# Substitutions in a minibinder against a Bacillus LysM protein

The target is a LysM peptidoglycan-binding domain-containing protein from Bacillus.

Target sequence: MKKFIATMSLGLMLTLGFSGVQLADAASNVVIKKGDTLYSIANKNKMTVEDLKLVNGLKSNKIYAGKSLKVKDTNEIVIKKGDTLFSLAKKYKTSVTKLKEMNHLKDNKIYVGQILQVHPDLVIKIKKGDTLYSIAKKYKTTVADLKELNNLKSNKIYTGQTLIIKEKE

Starting minibinder: MKIKVSINEEDPTFYKVELDGEPFVDVFYDEESGELFYAAMDPKRKLSPEQWAEVEKAVREFIASQ

Predicted starting complex, target first:
């Protein structure tokens, strides 16, 4: 299933990008397919059904093909009642400053159901002998995800090129 | 807007903030940084920047009085 990267998350804004606004905040969207359940979508995205409902404001398990659901990626968590940036920074062995930078937060206010990036994206420089396959294996991701994240049209990579990596568990 | 701040007796590392008699948010004060860290809030309960300034002032005044 291809994650549909919607340009905007609801709750947070923007954006940035460089030439073209490429809106990823801390979340992505998936399109519900015929036969999907909240359970199957949650499992595929390493979420609980409870968290998937919380992120999307769902009060029941009813979903409809063609609609979108907001999901988290591996480097993200779902904010729950009682969380603070302080406690999350300790839990994920980072700092409040880094959490705020990764998530473009201007203050210490967070909200239940918000998706928060807690691990930074990795940036590596391609070295002689690297392939997208070997890099994907090393960082526990896929060639397809690397190409999408870096807007690559082919499997060709070059020494000195940089790649952005979202490490999967 | 009526702001009441008190110590959370169930977890004294937190201060409770009530707005107009209703629970709003628990707040952790980090003495080392001097910063306030708000526990995750209901996204449907938004305050204006001016209202937030009132809340923060009330919390800091309460902390200073302890």
């Amino acid at each position: 299933m291809k994650k549909f990267i919607a340009t905007m998350s609801l709750g947070l804004m923007l954006t940035l990008g460089f030439s073209g606004v490429q809106l990823a905040d801390a979340a992505s969207n998936v399109v519900i397919k015929k036969g999907d359940t909240l359970y199957s979508i949650a499992n595929k995205n390493k979420m609980t059904v409870e968290d998937l409902k919380l992120v999307n404001g769902l009060k029941s398990n009813k979903i409809y093909a063609g609609k979108s659901l907001k999901v988290k990626d591996t480097n993200e968590i779902v904010i729950k009642k009682g969380d603070t940036l302080f406690s999350l920074a300790k839990k994920y062995k980072t700092s409040v400053t880094k959490l705020k930078e990764m998530n473009h937060l201007k203050d210490n206010k967070i909200y239940v159901g918000q998706i928060l990036q807690v691990h930074p994206d990795l940036v590596i420089k391609i070295k002689k002998g690297d392939t997208l396959y070997s890099i994907a294996k090393k960082y526990k991701t896929t060639v397809a995800d690397l190409k999408e994240l870096n807007n690559l049209k082919s499997n060709k990579i070059y020494t000195g090129q940089t790649l952005i990596i979202k490490e999967k568990e | 807007m009526k702001i009441k701040v008190s110590i959370n007796e169930e977890d004294p590392t937190f201060y409770k903030v009530e707005l107009d008699g209703e629970p709003f948010v628990d707040v952790f004060y980090d003495e080392e940084s001097g910063e306030l860290f708000y526990a995750a809030m209901d996204p449907k309960r938004k305050l204006s920047p001016e209202q937030w300034a009132e809340v923060e002032k009330a919390v800091r005044e309460f902390i200073a009085s302890q």

Every structure and binding effect described here is a computer prediction, not a measurement.

## Round 1: A40V and Q51E

Q: Binder Ala40, in strand 4, makes a backbone hydrogen bond with target Asp83 and rests against Ile110, Tyr111 and Val112. Binder Gln51, in the helix, has no steady target contact. What do A40V and Q51E do?

A: The modelled interaction gets stronger, and this variant becomes the current lead. Val40 bonds backbone to backbone with target Ile110 and Val112 instead of Asp83, and binder Tyr38 gains similar bonds with Asn108 and Ile110. Binder Met41 gives up its contacts with target Lys109, Ile110 and Tyr111 and meets Lys81. Valine favors strands and may improve the pairing, but Glu51 could also contribute despite making no steady contact.

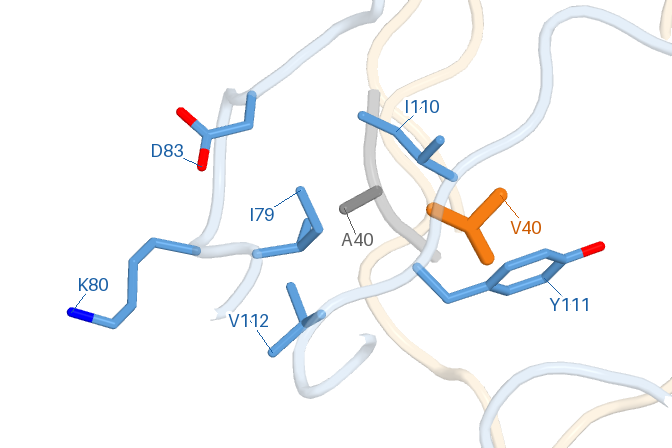
A40V near target Asp83, Ile110, Tyr111 and Val112, with the old side chain gray, the new one orange and target residues blue. In every panel, a dashed line is a polar contact in that particular model; some don't hold up in repeat predictions, and the text doesn't count them.

## Round 2: E10P and F37L

Q: The binder's loop residue Glu10 grazes target Lys81, while its Phe37, in strand 4, nestles among Thr84, Leu85, Phe86, Val96 and Asn108. How do E10P and F37L fare?

A: They bring a large predicted loss, with no reliable binding arrangement. Leucine may underfill the site, or proline may distort the loop.

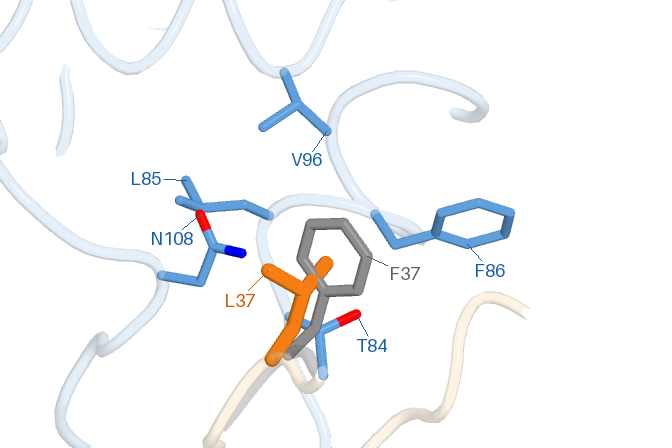
F37L, laid onto the earlier design's pose, with target Thr84, Leu85, Phe86, Val96 and Asn108.

## Round 3: D30S and F37V

Q: Binder Asp30, in strand 3, lies against target Phe86, which binder Phe37 also touches. What follows from D30S with F37V?

A: The modelled interaction gets much weaker, and the binder cannot be placed with confidence. Both side chains shrink, perhaps leaving Phe86 poorly covered, though their effects cannot be separated.

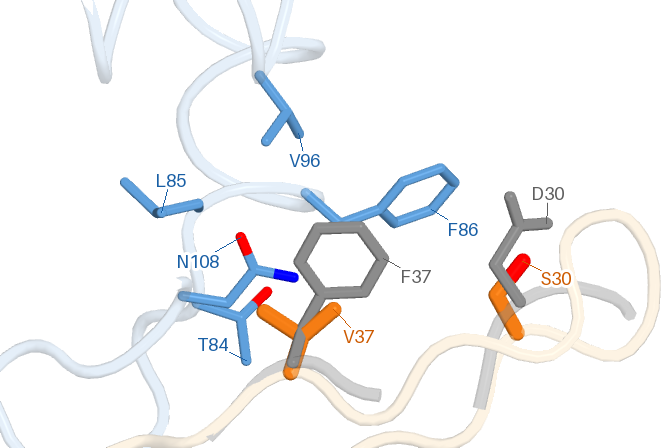
F37V and D30S with target Thr84, Leu85, Phe86, Val96 and Asn108.

## Round 4: F28E and V40A

Q: Binder Phe28, in strand 3, also touches target Phe86, and binder Val40 pairs with Ile110 and Val112. What about F28E together with V40A?

A: The result is a large predicted loss, without a dependable pose. Glutamate puts a charge where two aromatic rings met, and alanine may loosen the strand pairing. Either could matter.

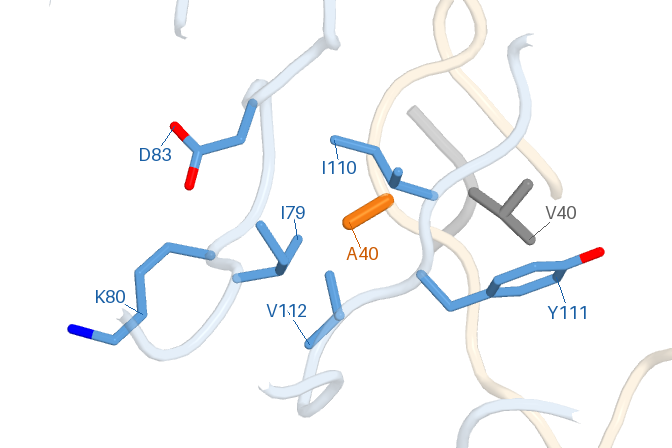
V40A, laid onto the earlier design's pose, near target Asp83, Ile110, Tyr111 and Val112.

## Round 5: F28R

Q: What if F28R alone replaces the binder ring that leans on target Phe86?

A: The modelled interaction weakens. Arg28 still reaches Phe86, as arginine's flat tip can lie against a ring, but a flexible, charged side chain probably suits this nonpolar spot less well.

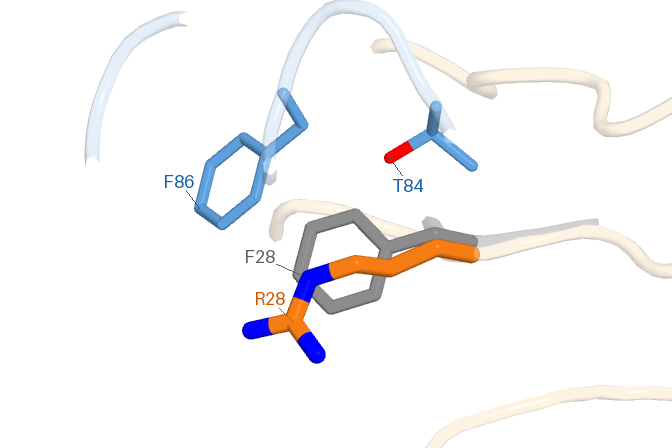
F28R beside target Thr84 and Phe86.

## Round 6: L36Q and V40A

Q: In binder strand 4, Leu36 hydrogen-bonds through its backbone to target Asn108, and Val40 sits against Ile110 and Tyr111. Where do L36Q and V40A take the design?

A: They give a predicted loss. Gln36 keeps the bond to Asn108, but Ala40 returns to target Asp83, and binder Tyr38 loses its backbone bonds with Asn108 and Ile110. This reversal suggests that valine supports the pairing seen in round 1, although Gln36 may share responsibility.

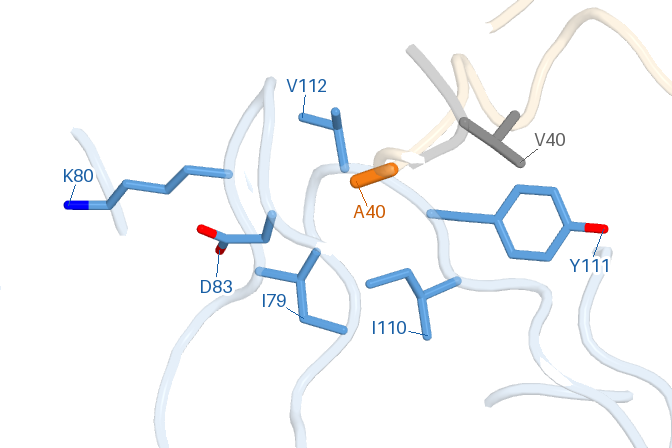
V40A near target Asp83, Ile110, Tyr111 and Val112.

## Round 7: F37L

Q: Binder Phe37 fills the patch around target Leu85, Phe86 and Val96. What does F37L do by itself?

A: The modelled interaction becomes far weaker, and no trustworthy pose emerges. This substitution therefore needs no help from round 2's proline. Leucine is hydrophobic too, so the site probably depends on the ring's size and flat shape.

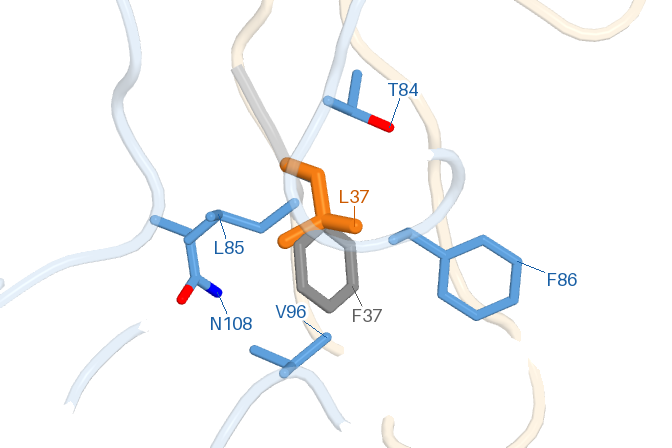
F37L, laid onto the earlier design's pose, among target Thr84, Leu85, Phe86, Val96 and Asn108.

## Round 8: F14K

Q: Phe14, in a binder loop, covers target Gly82 and Thr84. What is the effect of F14K?

A: A predicted loss follows. Lys14 keeps the contact with Gly82 but not with Thr84. A slender chain likely covers this target loop less fully than a ring does.

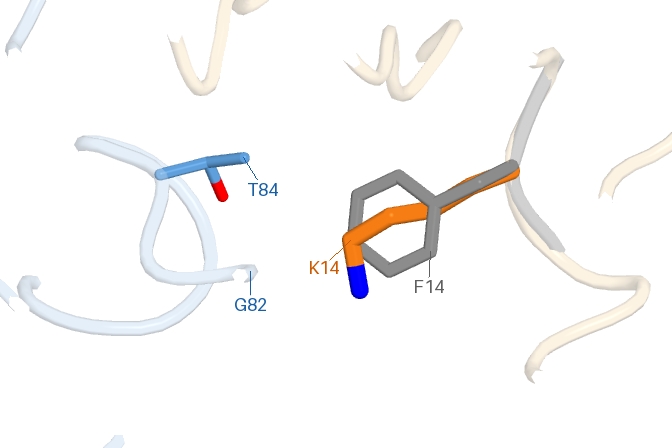
F14K beside target Gly82 and Thr84.

## Round 9: W52E

Q: Trp52, in the binder's helix, lies against target Lys109. How does W52E change things?

A: The modelled interaction gets much weaker, leaving the binder's placement uncertain. Glutamate could in principle pair with lysine, but tryptophan offers a broad face for lysine's hydrocarbon chain and charged tip. It may also support the binder's own fold.

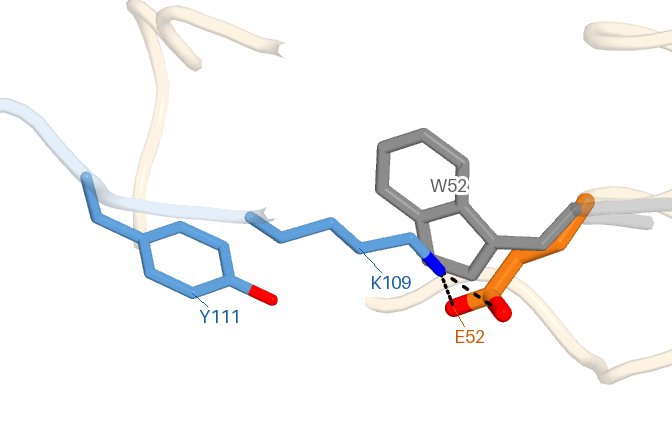
W52E near target Lys109 and Tyr111.

## Round 10: F14N and D30V

Q: Binder Phe14 meets target Gly82 and Thr84, and binder Asp30 meets Phe86. What comes of F14N plus D30V?

A: The pair produces a large predicted loss and no convincing complex. Asparagine probably covers less of the target loop, but valine's share of the effect is unknown.

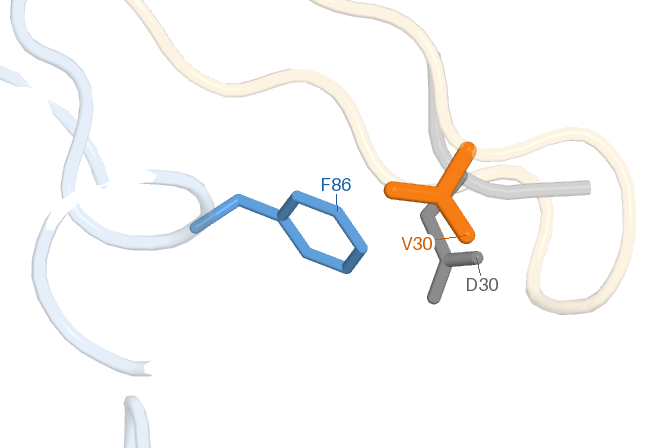
D30V beside target Phe86.

## Round 11: F37M

Q: Binder Phe37 reaches from target Thr84 and Phe86 across to Val96 and Asn108. How does F37M compare?

A: Again the modelled interaction is far weaker, with no reliable pose. Methionine is long and nonpolar, yet its flexible chain apparently cannot stand in for a rigid ring.

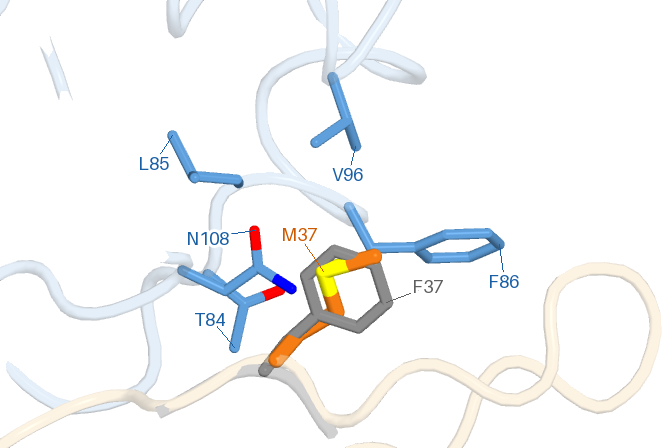
F37M among target Thr84, Leu85, Phe86, Val96 and Asn108.

## Round 12: D30A

Q: Binder Asp30 touches only Phe86 on the target. What happens with D30A alone?

A: There is a large predicted loss, and the pose becomes uncertain. Aspartate evidently matters here, though its contact with a nonpolar ring does not explain why.

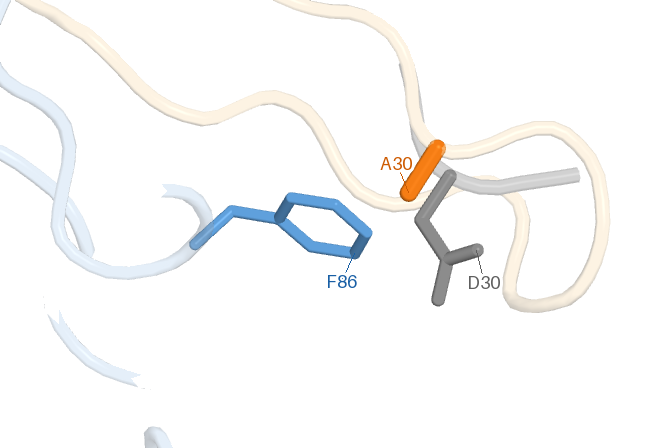
D30A beside target Phe86.

## Round 13: D26W

Q: Asp26, in binder strand 3, has no steady contact with the target. What does D26W do?

A: It yields a predicted gain and joins Val40 and Glu51 in the current lead. Trp26 lies against target Lys81 and Gly82. Its large ring probably spans a gap that aspartate could not, resting on lysine's chain and the backbone that glycine leaves exposed.

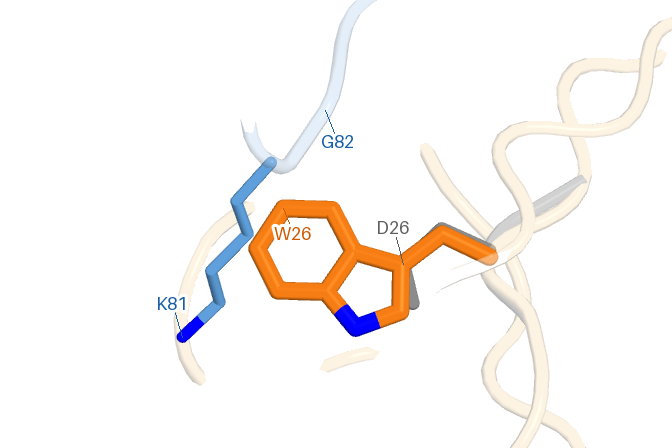
D26W beside target Lys81 and Gly82.

## Round 14: F37L

Q: With Trp26 in place, binder Phe37 touches target Thr84, Phe86, Val96 and Asn108. How does F37L fare in this setting?

A: The modelled interaction gets far weaker, with no credible placement. The added tryptophan contact apparently cannot make up for the missing ring at position 37.

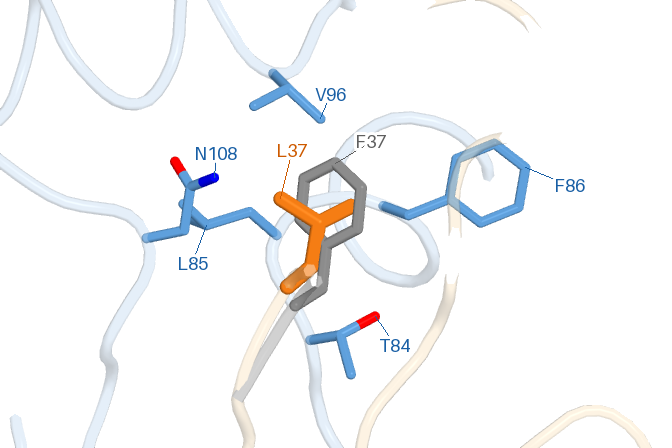
F37L with target Thr84, Leu85, Phe86, Val96 and Asn108.

## Round 15: F14G and D30I

Q: Binder Phe14 still covers target Gly82 and Thr84, and binder Asp30 still adjoins Phe86. What about F14G with D30I?

A: A large predicted loss results, with no dependable pose. Glycine removes the side chain and may loosen the loop, while isoleucine displaces an aspartate that mattered in round 12. Neither effect is isolated.

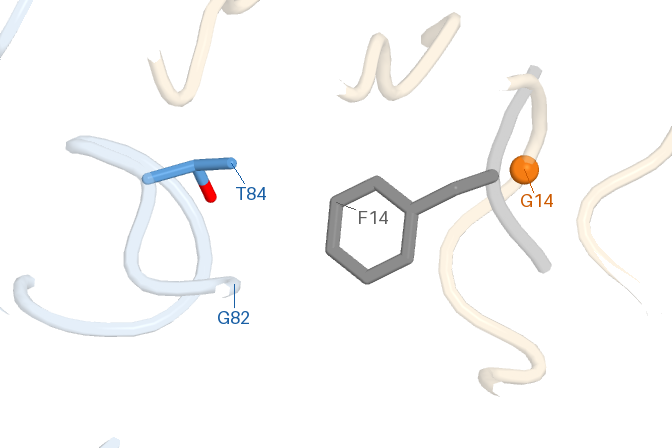
F14G beside target Gly82 and Thr84.

## Round 16: W52D

Q: Binder Trp52 remains against target Lys109. What does W52D bring?

A: The modelled interaction weakens sharply, and the binder has no clear position. As with glutamate, an opposite charge seems a poor replacement for tryptophan's bulk and aromatic surface.

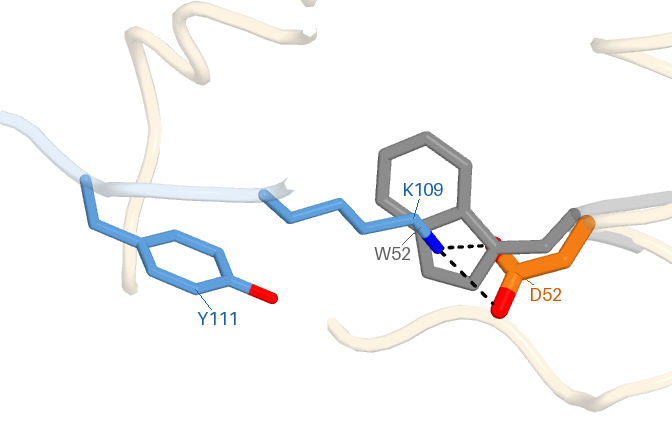
W52D near target Lys109 and Tyr111.

## Round 17: E35K

Q: Glu35, in binder strand 4, hydrogen-bonds to target Asn108. What is the effect of E35K?

A: The modelled interaction gets stronger, and this variant becomes the current lead. Lys35 only brushes Asn108, so the hydrogen bond appears dispensable. The contacts do not explain the gain.

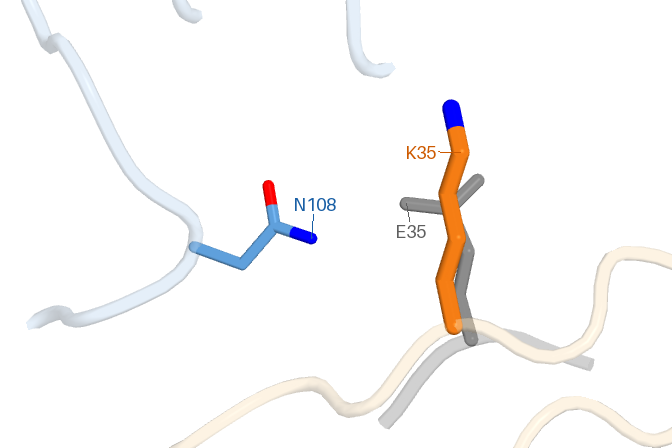
E35K beside target Asn108.

## The resulting design

The best design carries D26W, E35K, A40V and Q51E. Its modelled interaction is far stronger than that of the starting design, and its interface is predicted with confidence.

Final sequence: MKIKVSINEEDPTFYKVELDGEPFVWVFYDEESGKLFYAVMDPKRKLSPEEWAEVEKAVREFIASQ

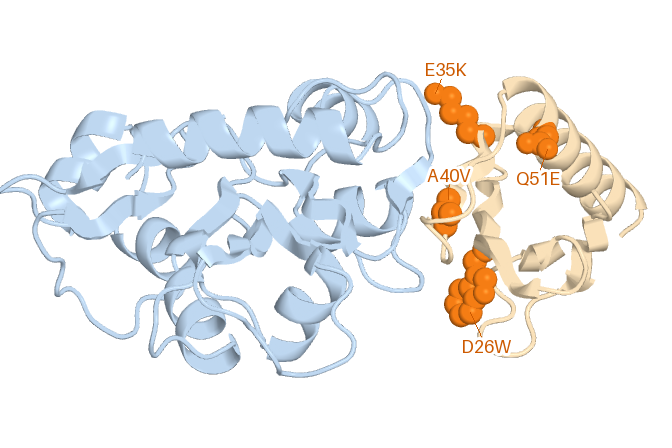
The whole final complex, with the target pale blue, the binder pale orange and the side chains that differ from the start as orange spheres.

## What this target wants from a binder

The predictions favor a binder strand that pairs with the target's backbone, with Tyr38 bonding to Asn108 and Ile110, and Val40 to Ile110 and Val112. Strand-forming valine looks preferable to alanine at position 40, although it is never changed alone.

Aromatic side chains carry much of the remaining modelled interface. Binder Phe37 fills the patch formed by target Thr84, Leu85, Phe86, Val96 and Asn108, and binder Phe28 adds a second ring against Phe86. Binder Phe14 and Trp26 cover the target loop from Lys81 to Thr84, where binder Glu10 also forms a salt bridge with Lys81. Binder Trp52 lies against target Lys109. The predictions also favor aspartate at binder position 30 and lysine over glutamate at 35, for reasons the contacts leave open.

They disfavor nonaromatic replacements for binder Phe37, even hydrophobic ones, as well as replacing Asp30 or trading the rings at 14, 28 and 52 for charged side chains.